How do you get a small protein to hold a surface where greasy side chains lie among charged ones, spread over both strands and a helix? Whatever it covers must give up its water, and needs something suitable in return. That is the problem posed by our target, a transglycosylase from Clostridium, and our binder is a nanobody. Every verdict on binding comes from a computed assessment of a modelled structure, and nothing is measured.

Here is the target, possibly a single domain of the protein: MNTYQKVICDKCQHEFNLGEKNVKKHWINKDKQIEETYFICPKCKHKYVISITDADVRNIIKSCKGIESEIRKLSDSVTNLLKNRDAILSVAKKKSLELEKQWIQ

And here is the starting nanobody: EVQLVESGGGLVQPGRSLTLSCAASGFLFFILIMGWYRQAPGKQRELVAAISDDGTKYADSVKGRFTISRDNAKNSIYLQMNSLRPEDTALYYCAASVTRRYIFKYWGQGTQVTVSS

In silico complex, binder last:
């Protein structure tokens, strides 16, 4: 599986990787803290706007990303608990079967 | 970050119908457009249908036969494919854009649709 994503510019058809280091930010209005997030095709230089945010929106986004991270951790923890439960029950089942062989006459 | 999982592909006879589903998970705040692409063997990927808050878009070859829809509560899109033809045979991909243009960052693994007698 590839660990990077390629996008195709819809203006010039150039294929390039789009990740965190390609994304740029600049102030539309610094006093009101209005920020534009965008990226640029490296070949034709066409600008692609992702979002326009203020400080309140950016704080909400940060909180939501934190929640998403916690959801992922909980999902992994549930998977591990299910595996542990199944392993423990397997041990008990084995012992129960061994006792049946030993004590049932 | 953003994961797209398709389902619903299969083998169907010409003239029949099939519904594809794509469930999105992860941080979806920046997703503005979701859609379906398809790729037949030896051909380029092509946009089949897309949906955003601004409406829907269809390829000319599927207009009137395919319908894209969205369920925001399930973070899912669907492609209802009616009157299927052998030329609709392809690997169908779910895709998502973080812009208002058809430049797609996130892709699913694809689900195969085969239309054959």
């Amino acid at each position: 599986m590839n660990t990077y994503q390629k996008v195709i510019c819809d203006k010039c058809q150039h294929e390039f990787n789009l990740g965190e280091k390609n994304v740029k930010k600049h102030w539309i209005n610094k006093d009101k803290q209005i920020e534009e997030t965008y990226f640029i095709c490296p070949k034709c230089k066409h600008k692609y706007v992702i979002s326009i945010t203020d400080a309140d929106v950016r704080n909400i986004i940060k909180s939501c990303k934190g929640i998403e991270s916690e959801i992922r951790k909980l999902s992994d923890s549930v998977t591990n608990l299910l595996k542990n439960r199944d392993a423990i029950l397997s041990v008990a089942k084995k012992k129960s079967l061994e006792l049946e062989k030993q004590w049932i006459q | 970050e953003v994961q797209l999982v398709e389902s619903g592909g299969g083998l169907v006879q010409p003239g029949r119908s099939l519904t594809l589903s794509c469930a999105a998970s992860g941080f979806l705040f920046f997703i503005l457009i979701m859609g379906w692409y398809r790729q037949a063997p030896g051909k380029q990927r092509e946009l089949v249908a897309a949906i955003s808050d601004d409406g829907t878009k269809y390829a000319d070859s599927v207009k009137g036969r395919f319908t894209i829809s969205r369920d925001n509560a399930k973070n899912s899109i669907y492609l209802q494919m009616n009157s299927l033809r052998p030329e609709d045979t392809a690997l169908y991909y779910c895709a998502a854009s973080v812009t208002r243009r058809y430049i797609f960052k996130y892709w699913g693994q694809g689900t195969q649709v085969t239309v054959s007698s």

Numbering is sequential along each chain, with no antibody scheme. The binder's CDR1 sets Phe27 and Phe29 against the target's helix, and Phe30 against a strand. Its CDR3 lies mostly across the strands. Each mutant is made from, and compared with, the best so far, which I'll call the working design.

We begin with Gly26Leu in CDR1, which is predicted to bind worse. The glycine only grazes the target's Glu68, and the mutant cannot be placed reliably. Perhaps the loop needs glycine's backbone freedom, or lacks room for a side chain.

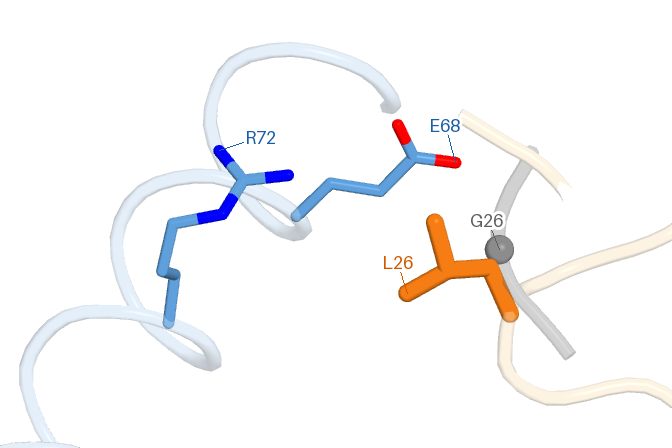
Gly26Leu near the target's Glu68 and Arg72, with the old side chain gray, the new one orange and target residues blue. Each close-up shows one of several predicted models, with close polar atoms joined by dashes; a bond that most other predictions lack is treated as absent in the text.

Val98Ile, in CDR3, leaves predicted binding about the same. Either side chain rests against the target's Ile50, and the extra carbon finds no new partner. We keep valine.

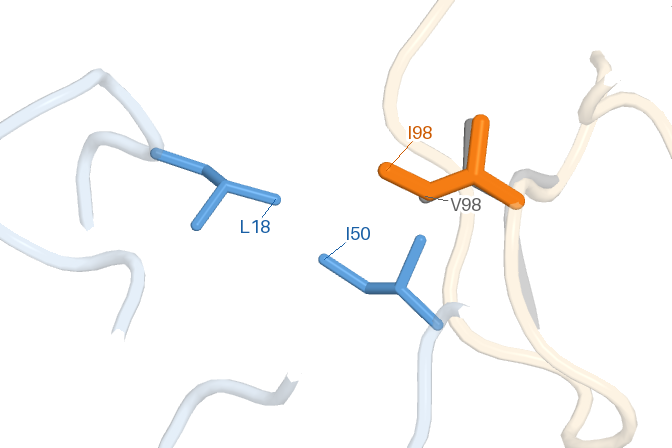
Val98Ile beside the target's Leu18 and Ile50.

Phe29Arg is predicted to impair binding. Phenylalanine covers Ile61 on the target's helix. Where arginine would go is uncertain, but a charged group is plausibly a poor cover for hydrocarbon.

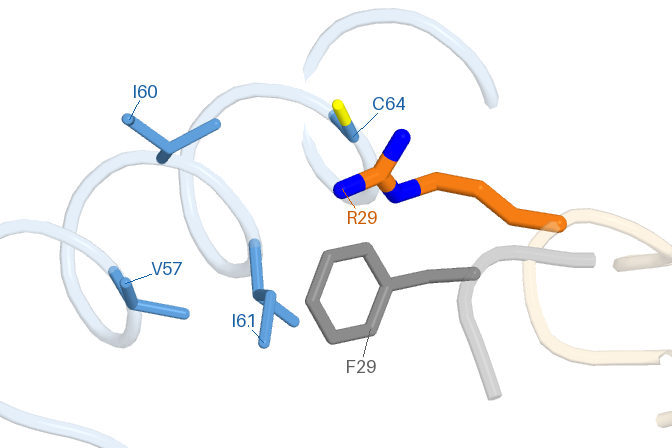
Phe29Arg with the target's Val57, Ile60, Ile61 and Cys64.

Combine Gly26Leu, Phe30Glu and Arg101Ile, and the mutant is predicted to bind worse. It gives up the ring that meets the target's Ile50 and Ser51, and the arginine that touches Tyr48 and forms a salt bridge with Asp10. With no dependable model of the complex, we can't divide the blame.

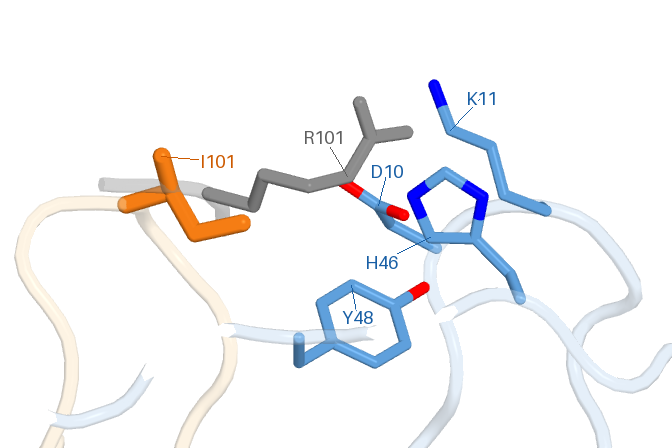
Arg101Ile among the target's Asp10, Lys11, His46 and Tyr48.

Gly26Thr, Phe29Leu and Tyr102Phe together are also predicted to impair binding. The original residues lie by the target's Glu68, Ile61 and Asp10 respectively, though only Phe29 makes substantial contact. The new arrangement is unresolved, and any of the swaps could be responsible.

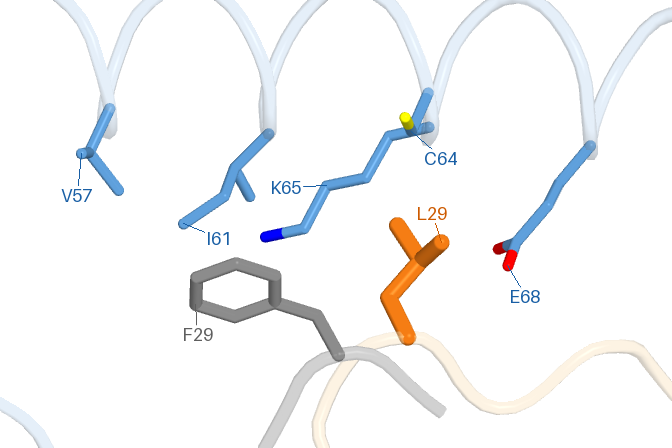
Phe29Leu with the target's helix, including Val57, Ile61 and Cys64.

With Tyr102Lys, the nanobody is predicted to bind worse. You might expect lysine to suit the target's Asp10, which the tyrosine merely brushes, yet no trustworthy placement emerges. So slight a contact doesn't explain the loss.

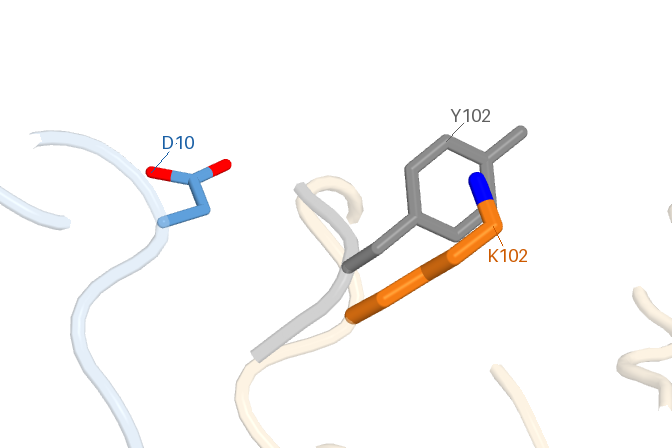
Tyr102Lys beside the target's Asp10.

Back in CDR1, Gly26Tyr is predicted to impair binding. A large ring replaces glycine near the target's Glu68, and its contacts can't be assigned. Tyrosine can hydrogen bond where leucine cannot, so the difficulty may lie in bulk or backbone shape.

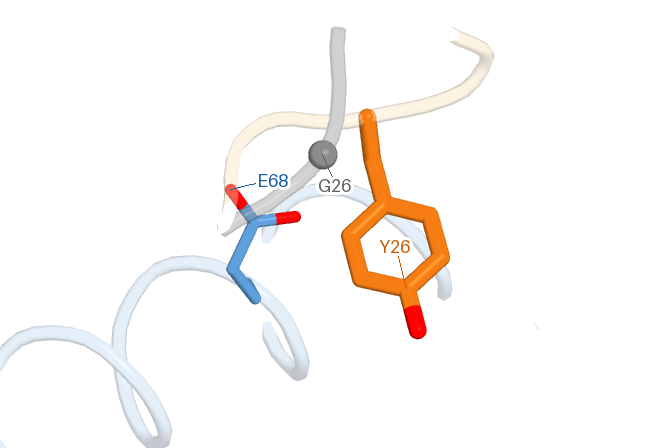
Gly26Tyr beside the target's Glu68.

The Phe27Asn mutant is predicted to bind worse. The ring lies along Ile61, Cys64 and Lys65 of the target's helix. We have no firm position for asparagine, but it is probably too short and polar to cover that stretch.

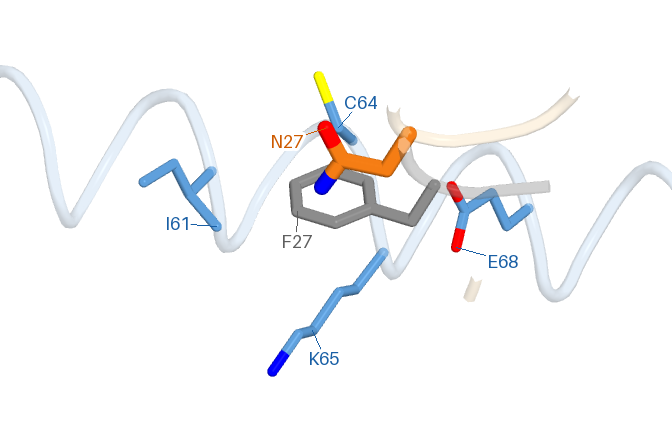
Phe27Asn with the target's Ile61, Cys64, Lys65 and Glu68.

For Gly26Val, the prediction is again worse binding. The light touch on the target's Glu68 gives way to an uncertain complex. Even a compact side chain seems unwelcome, perhaps because valine's branching restricts the backbone.

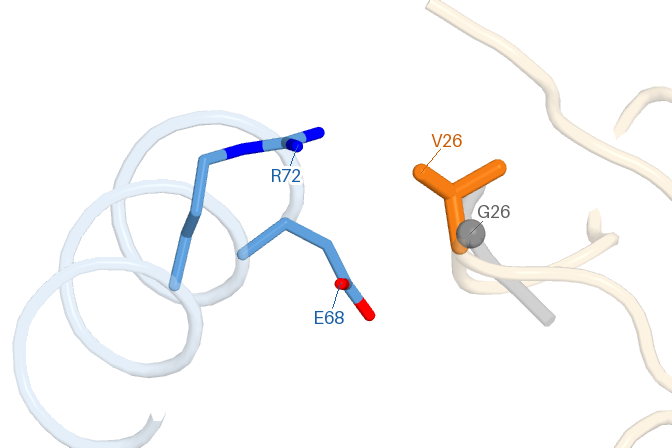
Gly26Val near the target's Glu68 and Arg72.

Now take Phe29Ser, Lys105Phe and Tyr106Phe, which together are predicted to impair binding. Beforehand, Phe29 meets the target's Ile61, Lys105 meets its Leu18, and Tyr106 skims its Gln5. Losing the ring at 29 would fit what we saw with arginine, but the mutant's geometry is unclear and no swap is isolated.

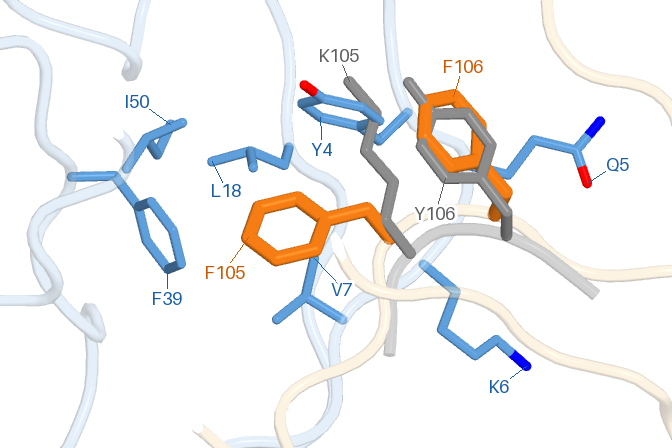
Lys105Phe and Tyr106Phe with target residues including Tyr4, Gln5, Leu18 and Phe39.

Val98Ile, Arg101Gly and Lys105Met, all in CDR3, give a mutant predicted to bind better. Ile98 stays on the target's Ile50. Met105 keeps lysine's contact with the target's Leu18 and adds Gln5 and Phe39, so a flexible, uncharged chain may suit this largely greasy patch. Gly101 surrenders the salt bridge to the target's Asp10 and the contact with Tyr48, but the binder's neighbouring Tyr102 now settles against Asp10 and hydrogen bonds to it through the backbone.

CDR1 shifts too: Phe27 trades the target's Ile61 for Glu68, and Phe30 leaves Ile50 and Ser51. We can't credit any one swap, and all three enter the working design.

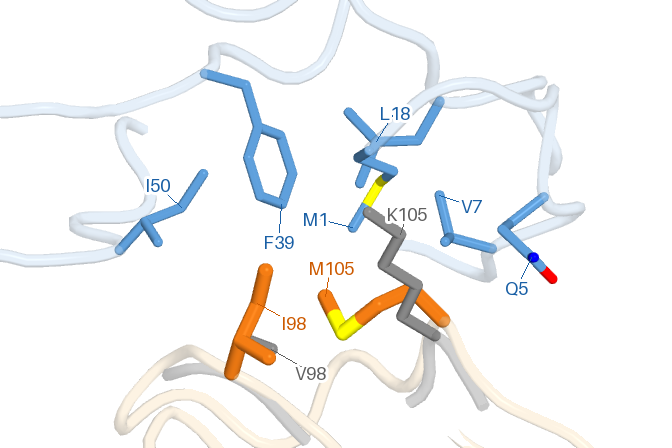
Lys105Met and Val98Ile with target residues including Gln5, Leu18, Phe39 and Ile50.

On that background, Phe27Trp makes little difference to predicted binding. Tryptophan retains the target's Cys64 and Glu68 but loses Lys65, while the binder's Arg45 picks up the target's Ile8. A larger aromatic seems tolerated where asparagine is not. Phenylalanine stays.

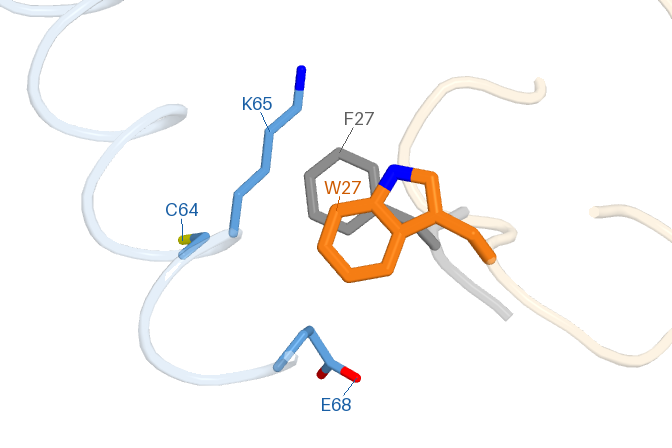
Phe27Trp against the target's Cys64, Lys65 and Glu68.

Ile98Val, restoring the original residue, is predicted to improve binding. Position 98 still touches the target's Ile50, and the changes come elsewhere: the binder's Phe30 regains Ser51, its Thr99 reaches Tyr48, and its Met105 lets go of Gln5. Valine and isoleucine are about even in the starting design, so the smaller residue may help only once the loop around it has changed. We carry valine forward, along with Gly101 and Met105.

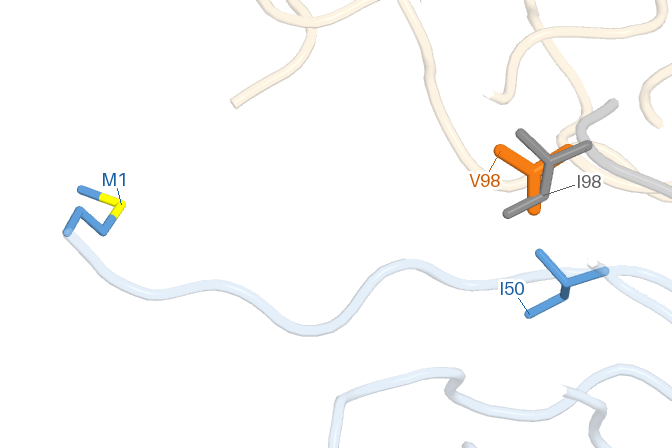
Ile98Val beside the target's Met1 and Ile50.

Ile103Val is predicted to bind worse. This CDR3 isoleucine nestles among the target's Val7, Ile8, Phe16, Phe39 and Tyr48. Valine, one carbon smaller, no longer reaches Ile8 or Phe16, and probably leaves this hydrophobic pocket partly empty. We keep isoleucine.

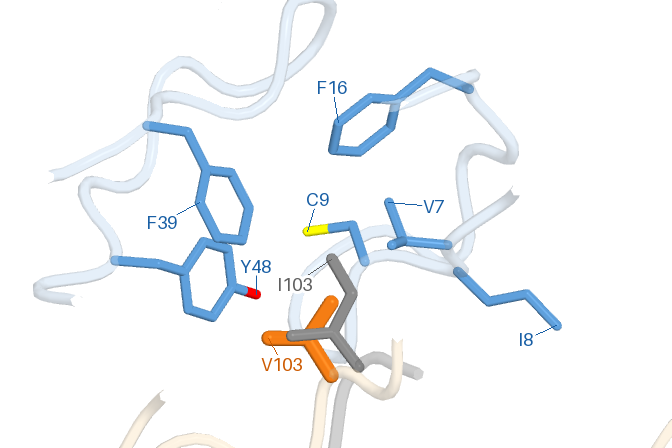
Ile103Val among the target's Val7, Ile8, Cys9, Phe16, Phe39 and Tyr48.

With Gly26His, the mutant is predicted to bind far worse. Glycine hardly meets the target's Glu68, and the histidine mutant has no convincing placement. That fits a need for smallness or flexibility here, though the contacts don't explain the size of the drop.

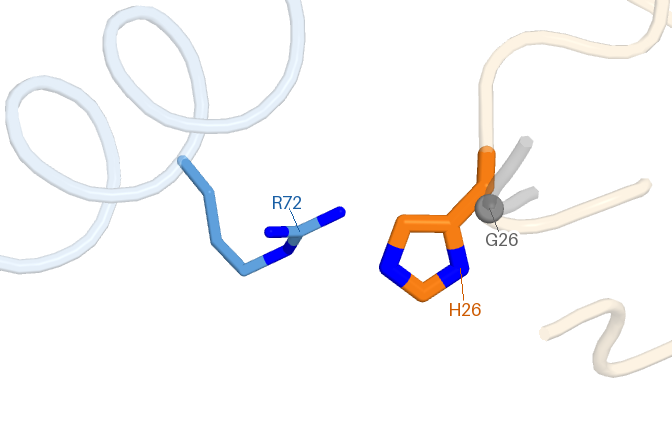
Gly26His, laid onto the earlier design's pose, near the target's Arg72.

Leu32Lys, in CDR1, is predicted to improve binding. Leucine has no steady partner on the target, whereas lysine donates a hydrogen bond to the backbone of the target's Ile50. The binder's Phe30 also returns to Ile50. A long chain ending in an amine can reach a backbone carbonyl, and that tether may help seat the loop. The swap joins the working design.

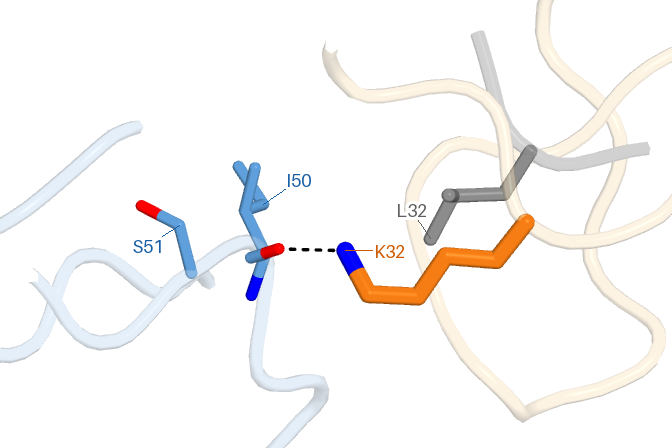
Leu32Lys beside the target's Ile50 and Ser51.

That mutant is the best of the series. It differs from the start by Leu32Lys, Arg101Gly and Lys105Met, and is predicted to bind far better, although confidence in its modelled interface is only moderate.

Here is its sequence: EVQLVESGGGLVQPGRSLTLSCAASGFLFFIKIMGWYRQAPGKQRELVAAISDDGTKYADSVKGRFTISRDNAKNSIYLQMNSLRPEDTALYYCAASVTRGYIFMYWGQGTQVTVSS

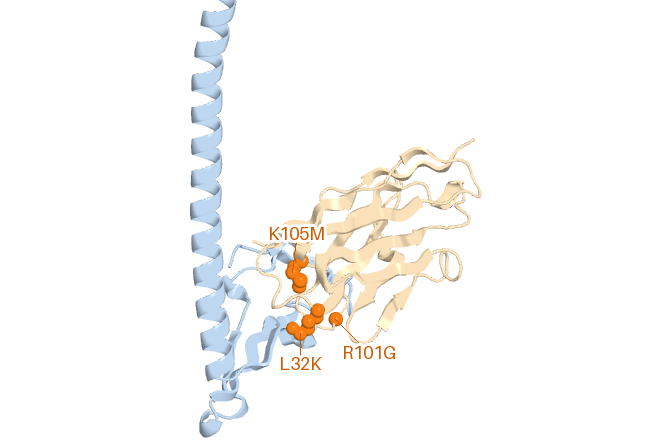
The whole final complex, with the target pale blue, the binder pale orange and side chains that differ from the start as orange spheres.

So what does this target want from a binder? Along its helix, the predictions favor aromatic rings around Ile61: phenylalanine at binder position 29, and phenylalanine at 27, where tryptophan does about as well. The binder's Phe30 links that helix to the target's Ile50 and Ser51, though it is never swapped alone, and lysine at 32 supplies a hydrogen bond to the strand's backbone.

Across the strands, they favor nonpolar side chains of the proper size: isoleucine at binder position 103 to fill the pocket, and valine at 98 against the target's Ile50, with the binder's Thr99 alongside. Glycine at 101 and methionine at 105 are favored as a pair, even at the cost of a salt bridge, with the target's Asp10 met by the backbone of the binder's Tyr102.

And they argue against replacing the binder's Gly26, putting polar or charged residues in place of the rings at 27 and 29, shortening Ile103, or placing lysine at 102 simply because an acid lies nearby.